Client: The target is a DUF2190 family protein: MNVSLNGFRESMVTFEAEDGLTAGVPVKLTANGTAGPCADGDVFCGVAANERCGFAAVQLAGYACLPYDGTAPAVGYQNLCAAAGGKIKTAETGGRNLLVTDVDEAAQTCGIIL

The starting antibody Fv is: VH: QVQLQQSGAEVKKPGESLKISCEASGYTSINDLVGWVRQMPGKGLEWMGIILPARRVARYSPPFQGQVTITADRSITTAYLEWSSLKASDTAMYYCARHDPANIDEDYSPWGQGTLVTVSS VL: DIQMTQSPDSLAVSLGERATINCESSQTVPEGYEGRPKLAWYQQKPGQPPKLLISWGSTRASGVPDRFSGSGSGTSFTLTISSLQAEDVAVYYCQQHNFNSETFGQGTRLEIK

Folding the sequences together gives this model.
């Protein structure tokens, strides 16, 4: 069962968006009030949900389902960071300690709690 | 529910300034965006621009860039559309509309009732 | 800017019959959440502000009857009213939004035949 982003609107904030920010990717803050896409290895603060005309809603807390790169993360608390291509991965160093609740290897996605 | 109340109809002369308002009431979010749309008499809808009122950041459709100013009052969820020097071609109905980007199943909803601006000598 | 062209400019349809309004964009309409196109449909009845019917290509807004449906992708989009009712007489607009701006189609006037 996948959890919809629709259930977590109260945990969202609208930011100005950097060029190239798209829905469904991990994001970081790049300036005062501005969110941008993560590079490989970046610590993400949230996930972009909806973007419009240089603005984006960013989910900062709650359940998110994201594509992973490479080896599937294990279920449980894992250190996670951004990967290339709008994905996430298990971080060898640094990252953000988050709960992985489910993994779908056929889809190459995982559920996390932000 | 959120409702948008626009300021009343205006009759102006070319060269005069004007500022019309769009006030949100009910439960509103500081994350909301407010768009402005022009409808010239007998014509279709034209997107003019959009503002994030909480941060007072606006974006404009190219034809309207430099022609109007979109502002907002941070203490009240009120957005404004302003002309420094009206032209007869500014005669139109002006709508504001709200969009909450956190609501991924929605688009502009609700809309204000419209403000008719008539510019004639 | 992406230009949006609707067809037809007007149409008349008998009560209970199917109405189809097309919207063609000059470029691929960008996709957002879940790969859904950034495209909406609005209804405007005489003397009223526009009302949201469909968001994200196919999602009906709250309170919109099931007879309204949206479909399409890329550059071609369709609004369908499966069984026309008298209250559906209006002008219908498609609208896309992208990173830089938003564009409405010119509108399609729907009347009862």
């Amino acid at each position: 069962m996948n959890v919809s982003l629709n259930g977590f609107r109260e945990s969202m904030v609208t930011f100005e968006a950097e060029d190239g920010l798209t829905a469904g990717v991990p994001v970081k803050l790049t300036a005062n009030g501005t969110a941008g896409p993560c590079a490989d290895g970046d610590v993400f603060c949230g996930v972009a949900a909806n973007e419009r005309c240089g603005f984006a809603a960013v989910q900062l807390a709650g359940y998110a389902c994201l594509p992973y790169d490479g080896t599937a993360p294990a279920v449980g608390y894992q250190n996670l960071c951004a990967a290339a291509g709008g994905k996430i991965k298990t971080a060898e160093t640094g990252g953000r300690n988050l709960l992985v609740t489910d993994v779908d290897e056929a889809a190459q996605t995982c559920g996390i709690i932000l | 529910q959120v409702q948008l109340q626009q300021s009343g109809a205006e009759v102006k002369k070319p060269g005069e300034s004007l500022k019309i308002s769009c006030e949100a009431s009910g439960y509103t979010s500081i994350n909301d965006l407010v768009g402005w749309v022009r409808q010239m008499p007998g014509k279709g809808l034209e997107w003019m621009g959009i503002i994030l009122p909480a941060r007072r950041v606006a974006r404009y459709s190219p034809p309207f860039q430099g022609q109007v100013t979109i502002t907002a009052d941070r203490s009240i969820t009120t957005a404004y559309l302003e002309w420094s020097s009206l032209k007869a071609s500014d005669t139109a109905m002006y709508y504001c509309a709200r969009h909450d980007p956190a609501n991924i199943d929605e688009d502009y909803s609700p809309w204000g009732q419209g403000t008719l601006v008539t510019v004639s000598s | 800017d992406i230009q949006m062209t609707q067809s037809p400019d007007s149409l008349a349809v008998s009560l209970g019959e199917r109405a189809t309004i097309n919207c063609e964009s000059s470029q691929t309409v960008p996709e957002g959440y879940e790969g859904r196109p950034k495209l909406a449909w609005y209804q405007q009845k005489p003397g009223q502000p526009p009302k949201l019917l469909i968001s994200w290509g196919s999602t009906r807004a709250s309170g919109v009857p099931d007879r309204f449906s949206g479909s399409g992708s890329g550059t071609s989009f369709t609004l369908t009213i499966s069984s026309l009712q008298a209250e559906d007489v209006a002008v219908y607009y498609c609208q896309q939004h992208n990173f830089n701006s938003e564009t409405f189609g010119q509108g399609t006037r729907l009347e009862i035949k």

Where do they meet?

Consultant: On target strands carrying Met12 to Thr14, Glu16, Ala49 to Arg52 and Phe55 to Ala57, plus neighbouring loops. All structures and effects on binding here are computed, not measured. H: and L: mark the antibody's heavy and light chains, numbered sequentially; unprefixed residues are the target's.

Client: With the start as the reference, what do L:H97W and L:F99H do?

Consultant: The model finds this mutant more likely to bind, so it becomes the reference. In CDR-L3, L:Trp97 lies against Arg52 as histidine does, but offers a broader ring. L:His99 keeps the backbone hydrogen bond to Gly54, gives up Ala17 and hydrogen-bonds to Glu51, which phenylalanine's ring cannot. Either mutation could be responsible.

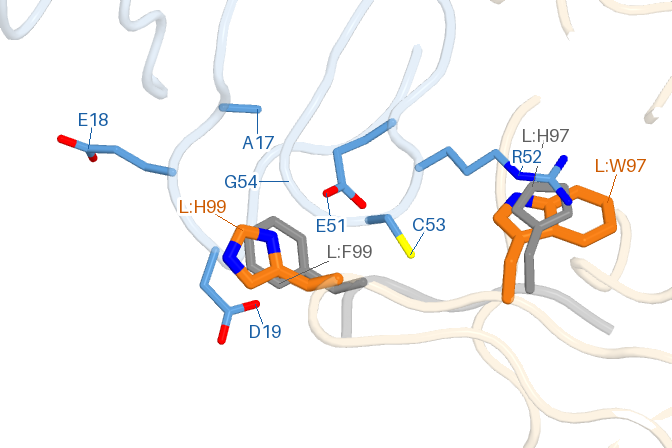
L:F99H and L:H97W near Glu51, Arg52 and Gly54, with old side chains gray, new ones orange and target residues blue. In every panel, a dashed line is a polar contact in that particular model; some don't hold up in repeat predictions, and the text doesn't count them.

Client: What about L:W97Y with L:E102Q?

Consultant: Binding is predicted to be less likely. Tyrosine still touches Arg52, but at L:102 a salt bridge to that arginine becomes a neutral hydrogen bond. The lost charge or the smaller ring may matter.

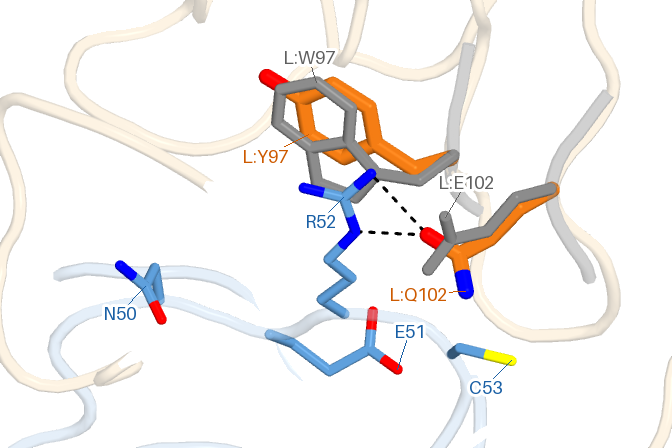
L:E102Q and L:W97Y beside Arg52 and Cys53.

Client: And H:D107N with L:G32Y?

Consultant: Less likely to bind, by the model. In CDR-H3, H:Asn107 trades a salt bridge with Arg52 for a hydrogen bond. In CDR-L1, L:Tyr32 reaches Ala23 and Ala49, where glycine has no stable contact, yet the pair still falls behind.

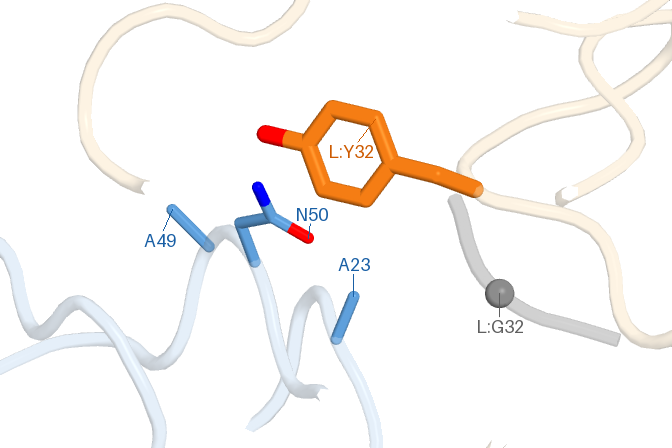
L:G32Y near Ala23, Ala49 and Asn50.

Client: How does H:R55L with L:W97Y fare?

Consultant: The model rates it less likely to bind. H:55, in CDR-H2, only grazes the target with either side chain, and L:Tyr97 stays against Arg52. Both setbacks with this tyrosine suggest that tryptophan covers the arginine better.

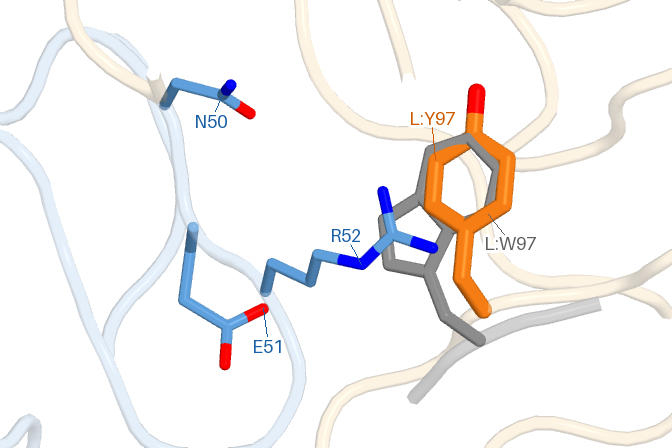
L:W97Y beside Arg52.

Client: Take H:V57A with H:A102M.

Consultant: Predicted binding becomes less likely. H:Ala57 meets Glu16 and Phe55 with less surface than valine. H:Met102 touches Arg9 as well as Met12, but neighbouring H:Pro101 loses Ala57, so the added bulk may shift the loop.

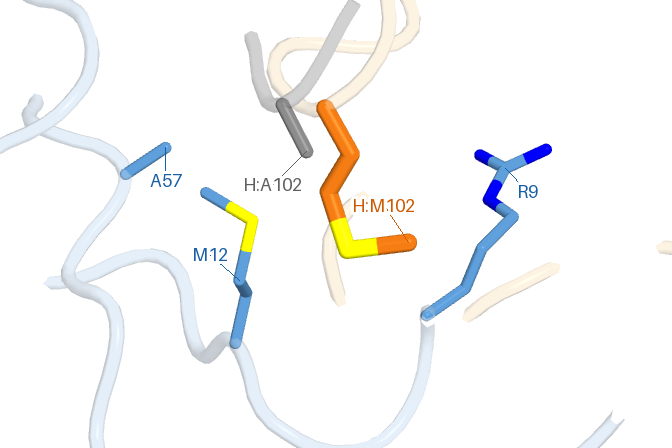
H:A102M near Arg9, Met12 and Ala57.

Client: What of H:Y27F with H:D107N?

Consultant: It is about as likely to bind, by the model, and the reference stays. Neither ring at H:27 holds a contact, while H:Asn107 again hydrogen-bonds to Arg52. That salt bridge seems dispensable, which points to L:G32Y as the earlier liability.

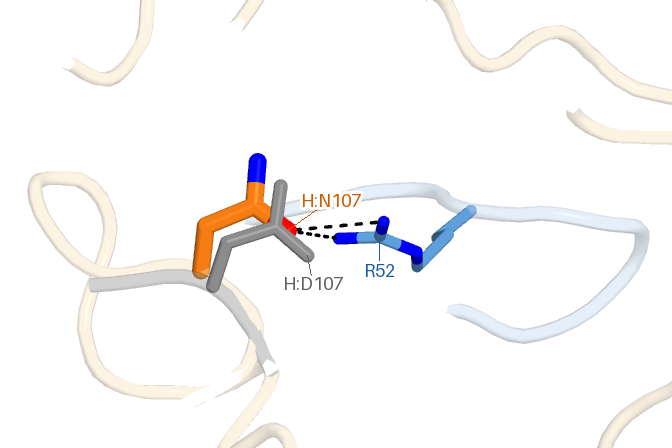
H:D107N beside Arg52.

Client: Suppose H:D107L comes with L:G32E?

Consultant: Then the model makes binding less likely. Leucine cannot hydrogen-bond and only brushes Arg52. L:Glu32 gains contact with Thr22 and a hydrogen bond to the Ala23 backbone, but replacing a flexible glycine may carry its own cost.

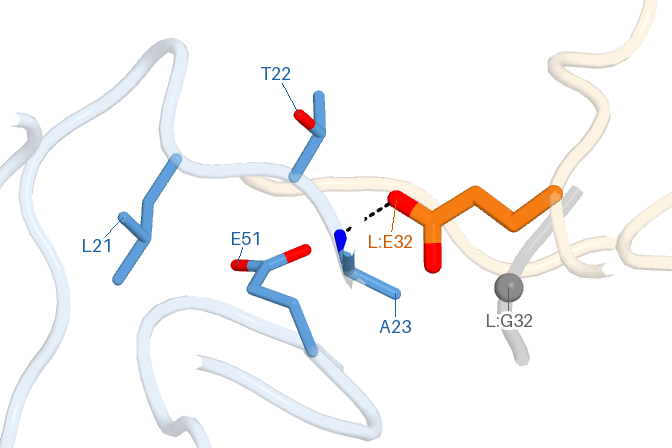
L:G32E near Thr22 and Ala23.

Client: And L:G32Y with L:W56T?

Consultant: This pair is predicted to be less likely to bind. L:Tyr32 hydrogen-bonds to Asn50, but in CDR-L2 the short threonine loses tryptophan's contact with that residue. The new bond apparently does not compensate.

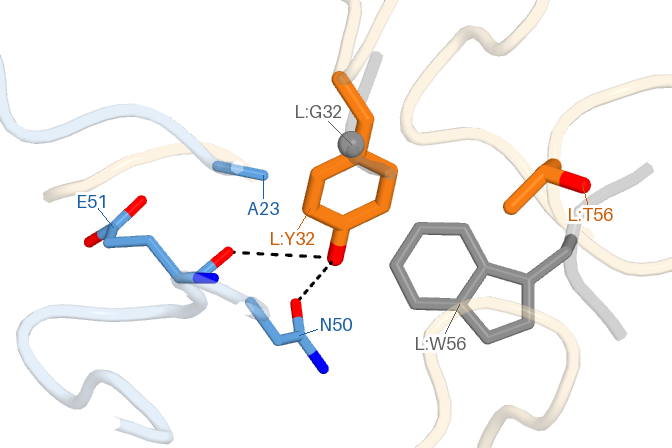
L:G32Y and L:W56T around Asn50.

Client: What happens with H:L52H and H:R55W?

Consultant: Binding is far less likely, by the model. H:His52 retains Thr14 and Phe55, and H:Trp55 adds a hydrogen bond to the Thr14 backbone. The contacts don't explain the drop; perhaps a polar ring suits Phe55 less than leucine does.

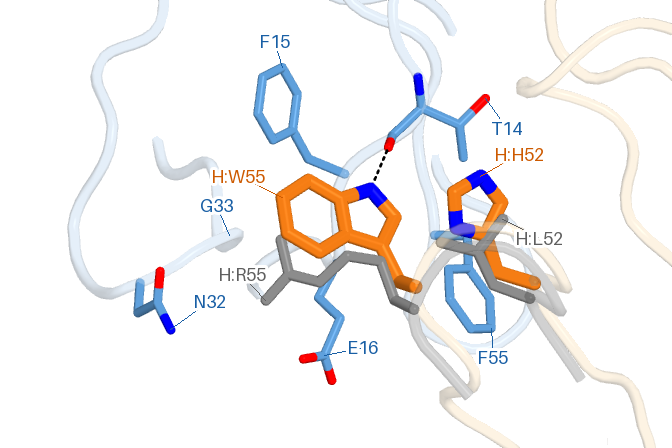
H:L52H and H:R55W near Thr14, Gly33 and Phe55.

Client: How about H:Y27H, L:W97D and L:H99L?

Consultant: The model judges this mutant much less likely to bind. H:27 still has no stable contact. L:Asp97 gains a salt bridge to Arg52 but gives up the ring, and L:Leu99 loses the Glu51 hydrogen bond. Elsewhere, H:Asp100 loses a salt bridge with Arg9. Extra charge at Arg52 seems unable to offset all this.

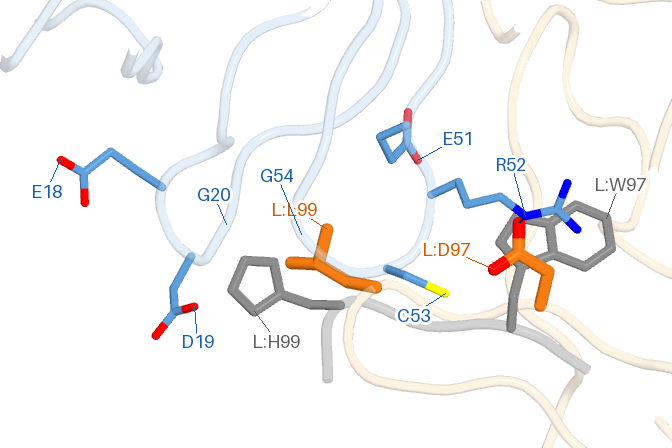
L:H99L and L:W97D near Glu51 and Arg52.

Client: What comes of H:N31S with L:Y33N?

Consultant: A lower predicted chance of binding. In CDR-H1, H:Ser31 preserves the hydrogen bonds to the Met12 and Thr14 backbone but no longer packs against Thr14, nor does H:Pro101. L:Asn33 settles against Ala23 and Gly24. Thinner packing along the strand may be the cost.

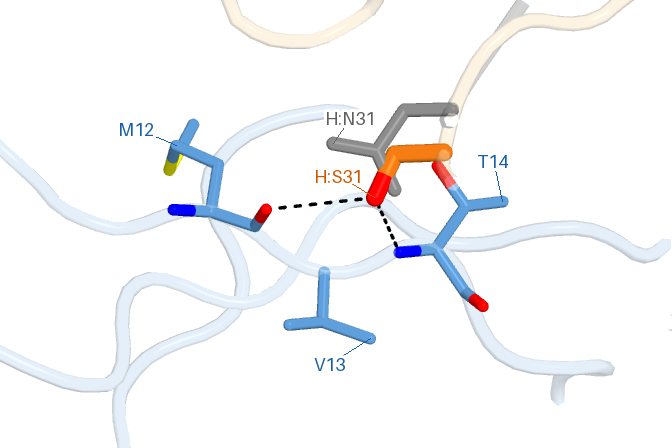
H:N31S beside Met12, Val13 and Thr14.

Client: Consider H:R55N, H:P101L and L:S101Y.

Consultant: By the model, binding is more likely, and this becomes the reference. H:Asn55 and L:Tyr101 only skim the target, like the residues they replace. H:Pro101 touches Thr14 and Ala57, whereas leucine spreads across Asn50, Phe55, Ala56 and Ala57, with a backbone hydrogen bond to Asn50. Filling that largely nonpolar patch plausibly helps, though it is not tested alone.

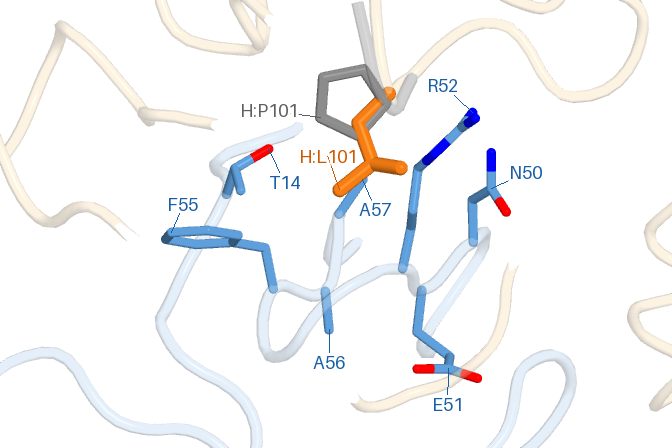
H:P101L among Asn50, Phe55, Ala56 and Ala57.

Client: And H:L52F with H:L101T?

Consultant: Far less likely to bind, the model says. H:Thr101 hydrogen-bonds to Thr14 but abandons leucine's whole patch. H:Phe52 keeps Thr14 and Phe55, though its bulk could also contribute.

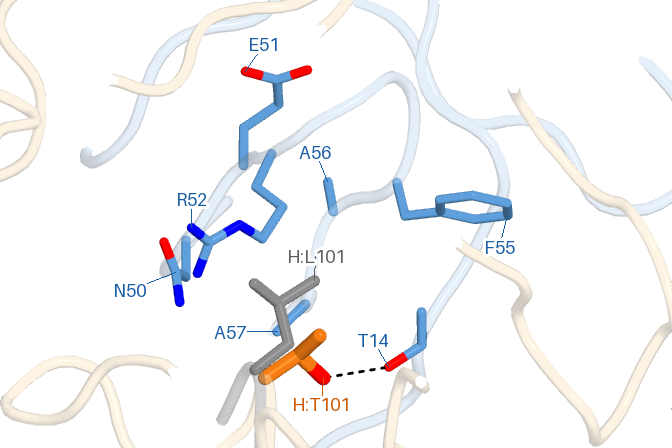
H:L101T near Thr14, Asn50 and Phe55.

Client: What do H:D107S and L:N100H give?

Consultant: A mutant predicted to be more likely to bind, which becomes the reference. H:Ser107 replaces the Arg52 salt bridge with a hydrogen bond, and H:Leu33 now touches that arginine. L:His100 hydrogen-bonds to Asp19, where asparagine merely brushes Cys53. Either could help.

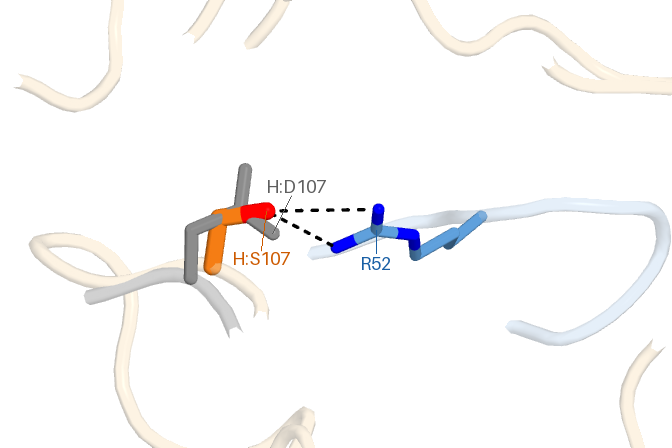
H:D107S beside Arg52.

Client: How do H:L52F and H:S107F compare?

Consultant: The modelled likelihood of binding falls sharply. H:Phe107 forfeits the hydrogen bond and hardly reaches Arg52. H:Phe52 retains leucine's partners, but every mutant with a ring there fares badly, so crowding is possible.

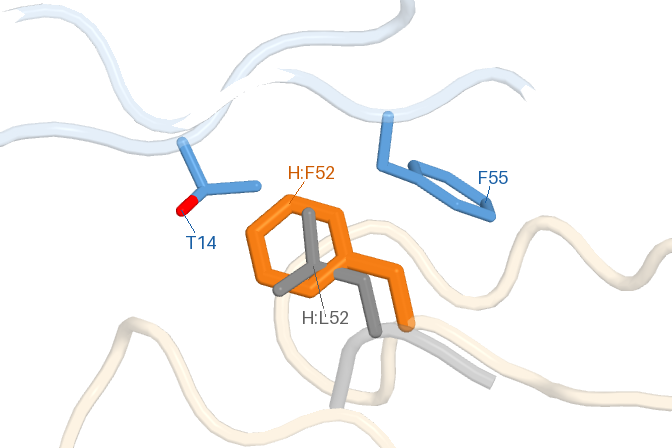
H:L52F beside Thr14 and Phe55.

Client: What about H:H99E, H:L101R and H:N103Q?

Consultant: The model sees binding as much less likely. H:Glu99 turns a hydrogen bond with Arg52 into a salt bridge, and H:Gln103 loses faint contacts with Arg9 and Asn50. H:Arg101 hydrogen-bonds to Asn50 but leaves Phe55, Ala56 and Ala57, a surface that probably prefers a nonpolar partner.

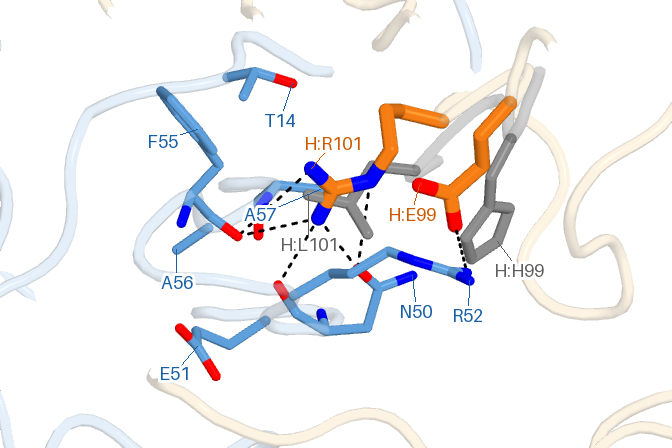
H:L101R and H:H99E near Asn50, Arg52 and Phe55.

Client: And H:I30T with H:D100G?

Consultant: It is less likely to bind, by the model. H:Thr30 lacks isoleucine's contact with Val13, which H:Asn31 also loses. H:Gly100 gives up a faint touch on Arg9 and may loosen CDR-H3.

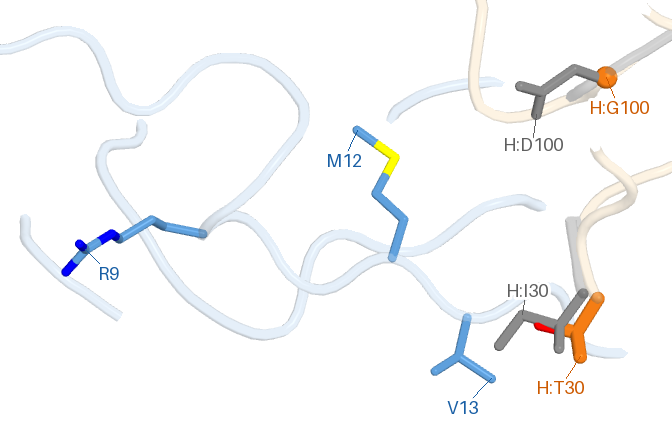
H:I30T and H:D100G near Arg9 and Val13.

Client: Which design is best overall?

Consultant: The reference carrying H:R55N, H:P101L, H:D107S, L:H97W, L:F99H, L:N100H and L:S101Y. The model finds it far more likely to bind than the start and is confident in its interface. Its sequence is: VH: QVQLQQSGAEVKKPGESLKISCEASGYTSINDLVGWVRQMPGKGLEWMGIILPANRVARYSPPFQGQVTITADRSITTAYLEWSSLKASDTAMYYCARHDLANIDESYSPWGQGTLVTVSS VL: DIQMTQSPDSLAVSLGERATINCESSQTVPEGYEGRPKLAWYQQKPGQPPKLLISWGSTRASGVPDRFSGSGSGTSFTLTISSLQAEDVAVYYCQQWNHHYETFGQGTRLEIK

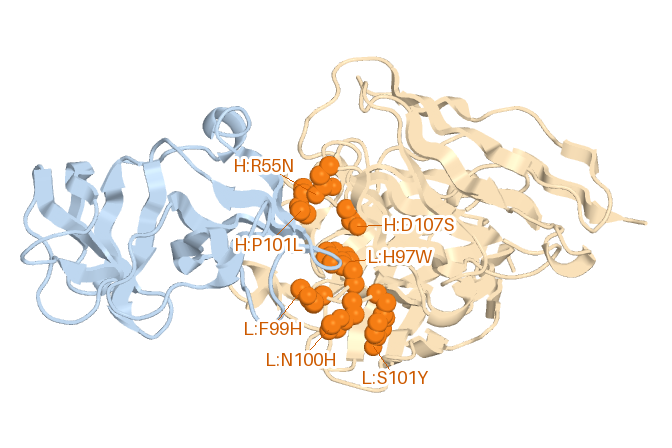
The final complex, with the target pale blue, the binder pale orange and side chains that differ from the start as orange spheres.

Client: So what does this target want?

Consultant: The predictions favor nonpolar, nonaromatic side chains around Phe55, namely H:Leu101, H:Leu52 and H:Val57, with H:Ile30 and H:Asn31 along the Met12 to Thr14 strand and L:Trp56 on Asn50. Around Arg52 they favor the broad ring of L:Trp97, the charge of L:Glu102 and a small hydrogen-bonding residue at H:107. Histidines at L:99 and L:100 suit the acidic edge near Asp19.

They disfavor rings at H:52, polar residues at H:101, large nonpolar ones at H:107, replacing L:Gly32, and adding acids near Arg52 at the expense of packing. Because the mutations come in groups, each preference remains an inference.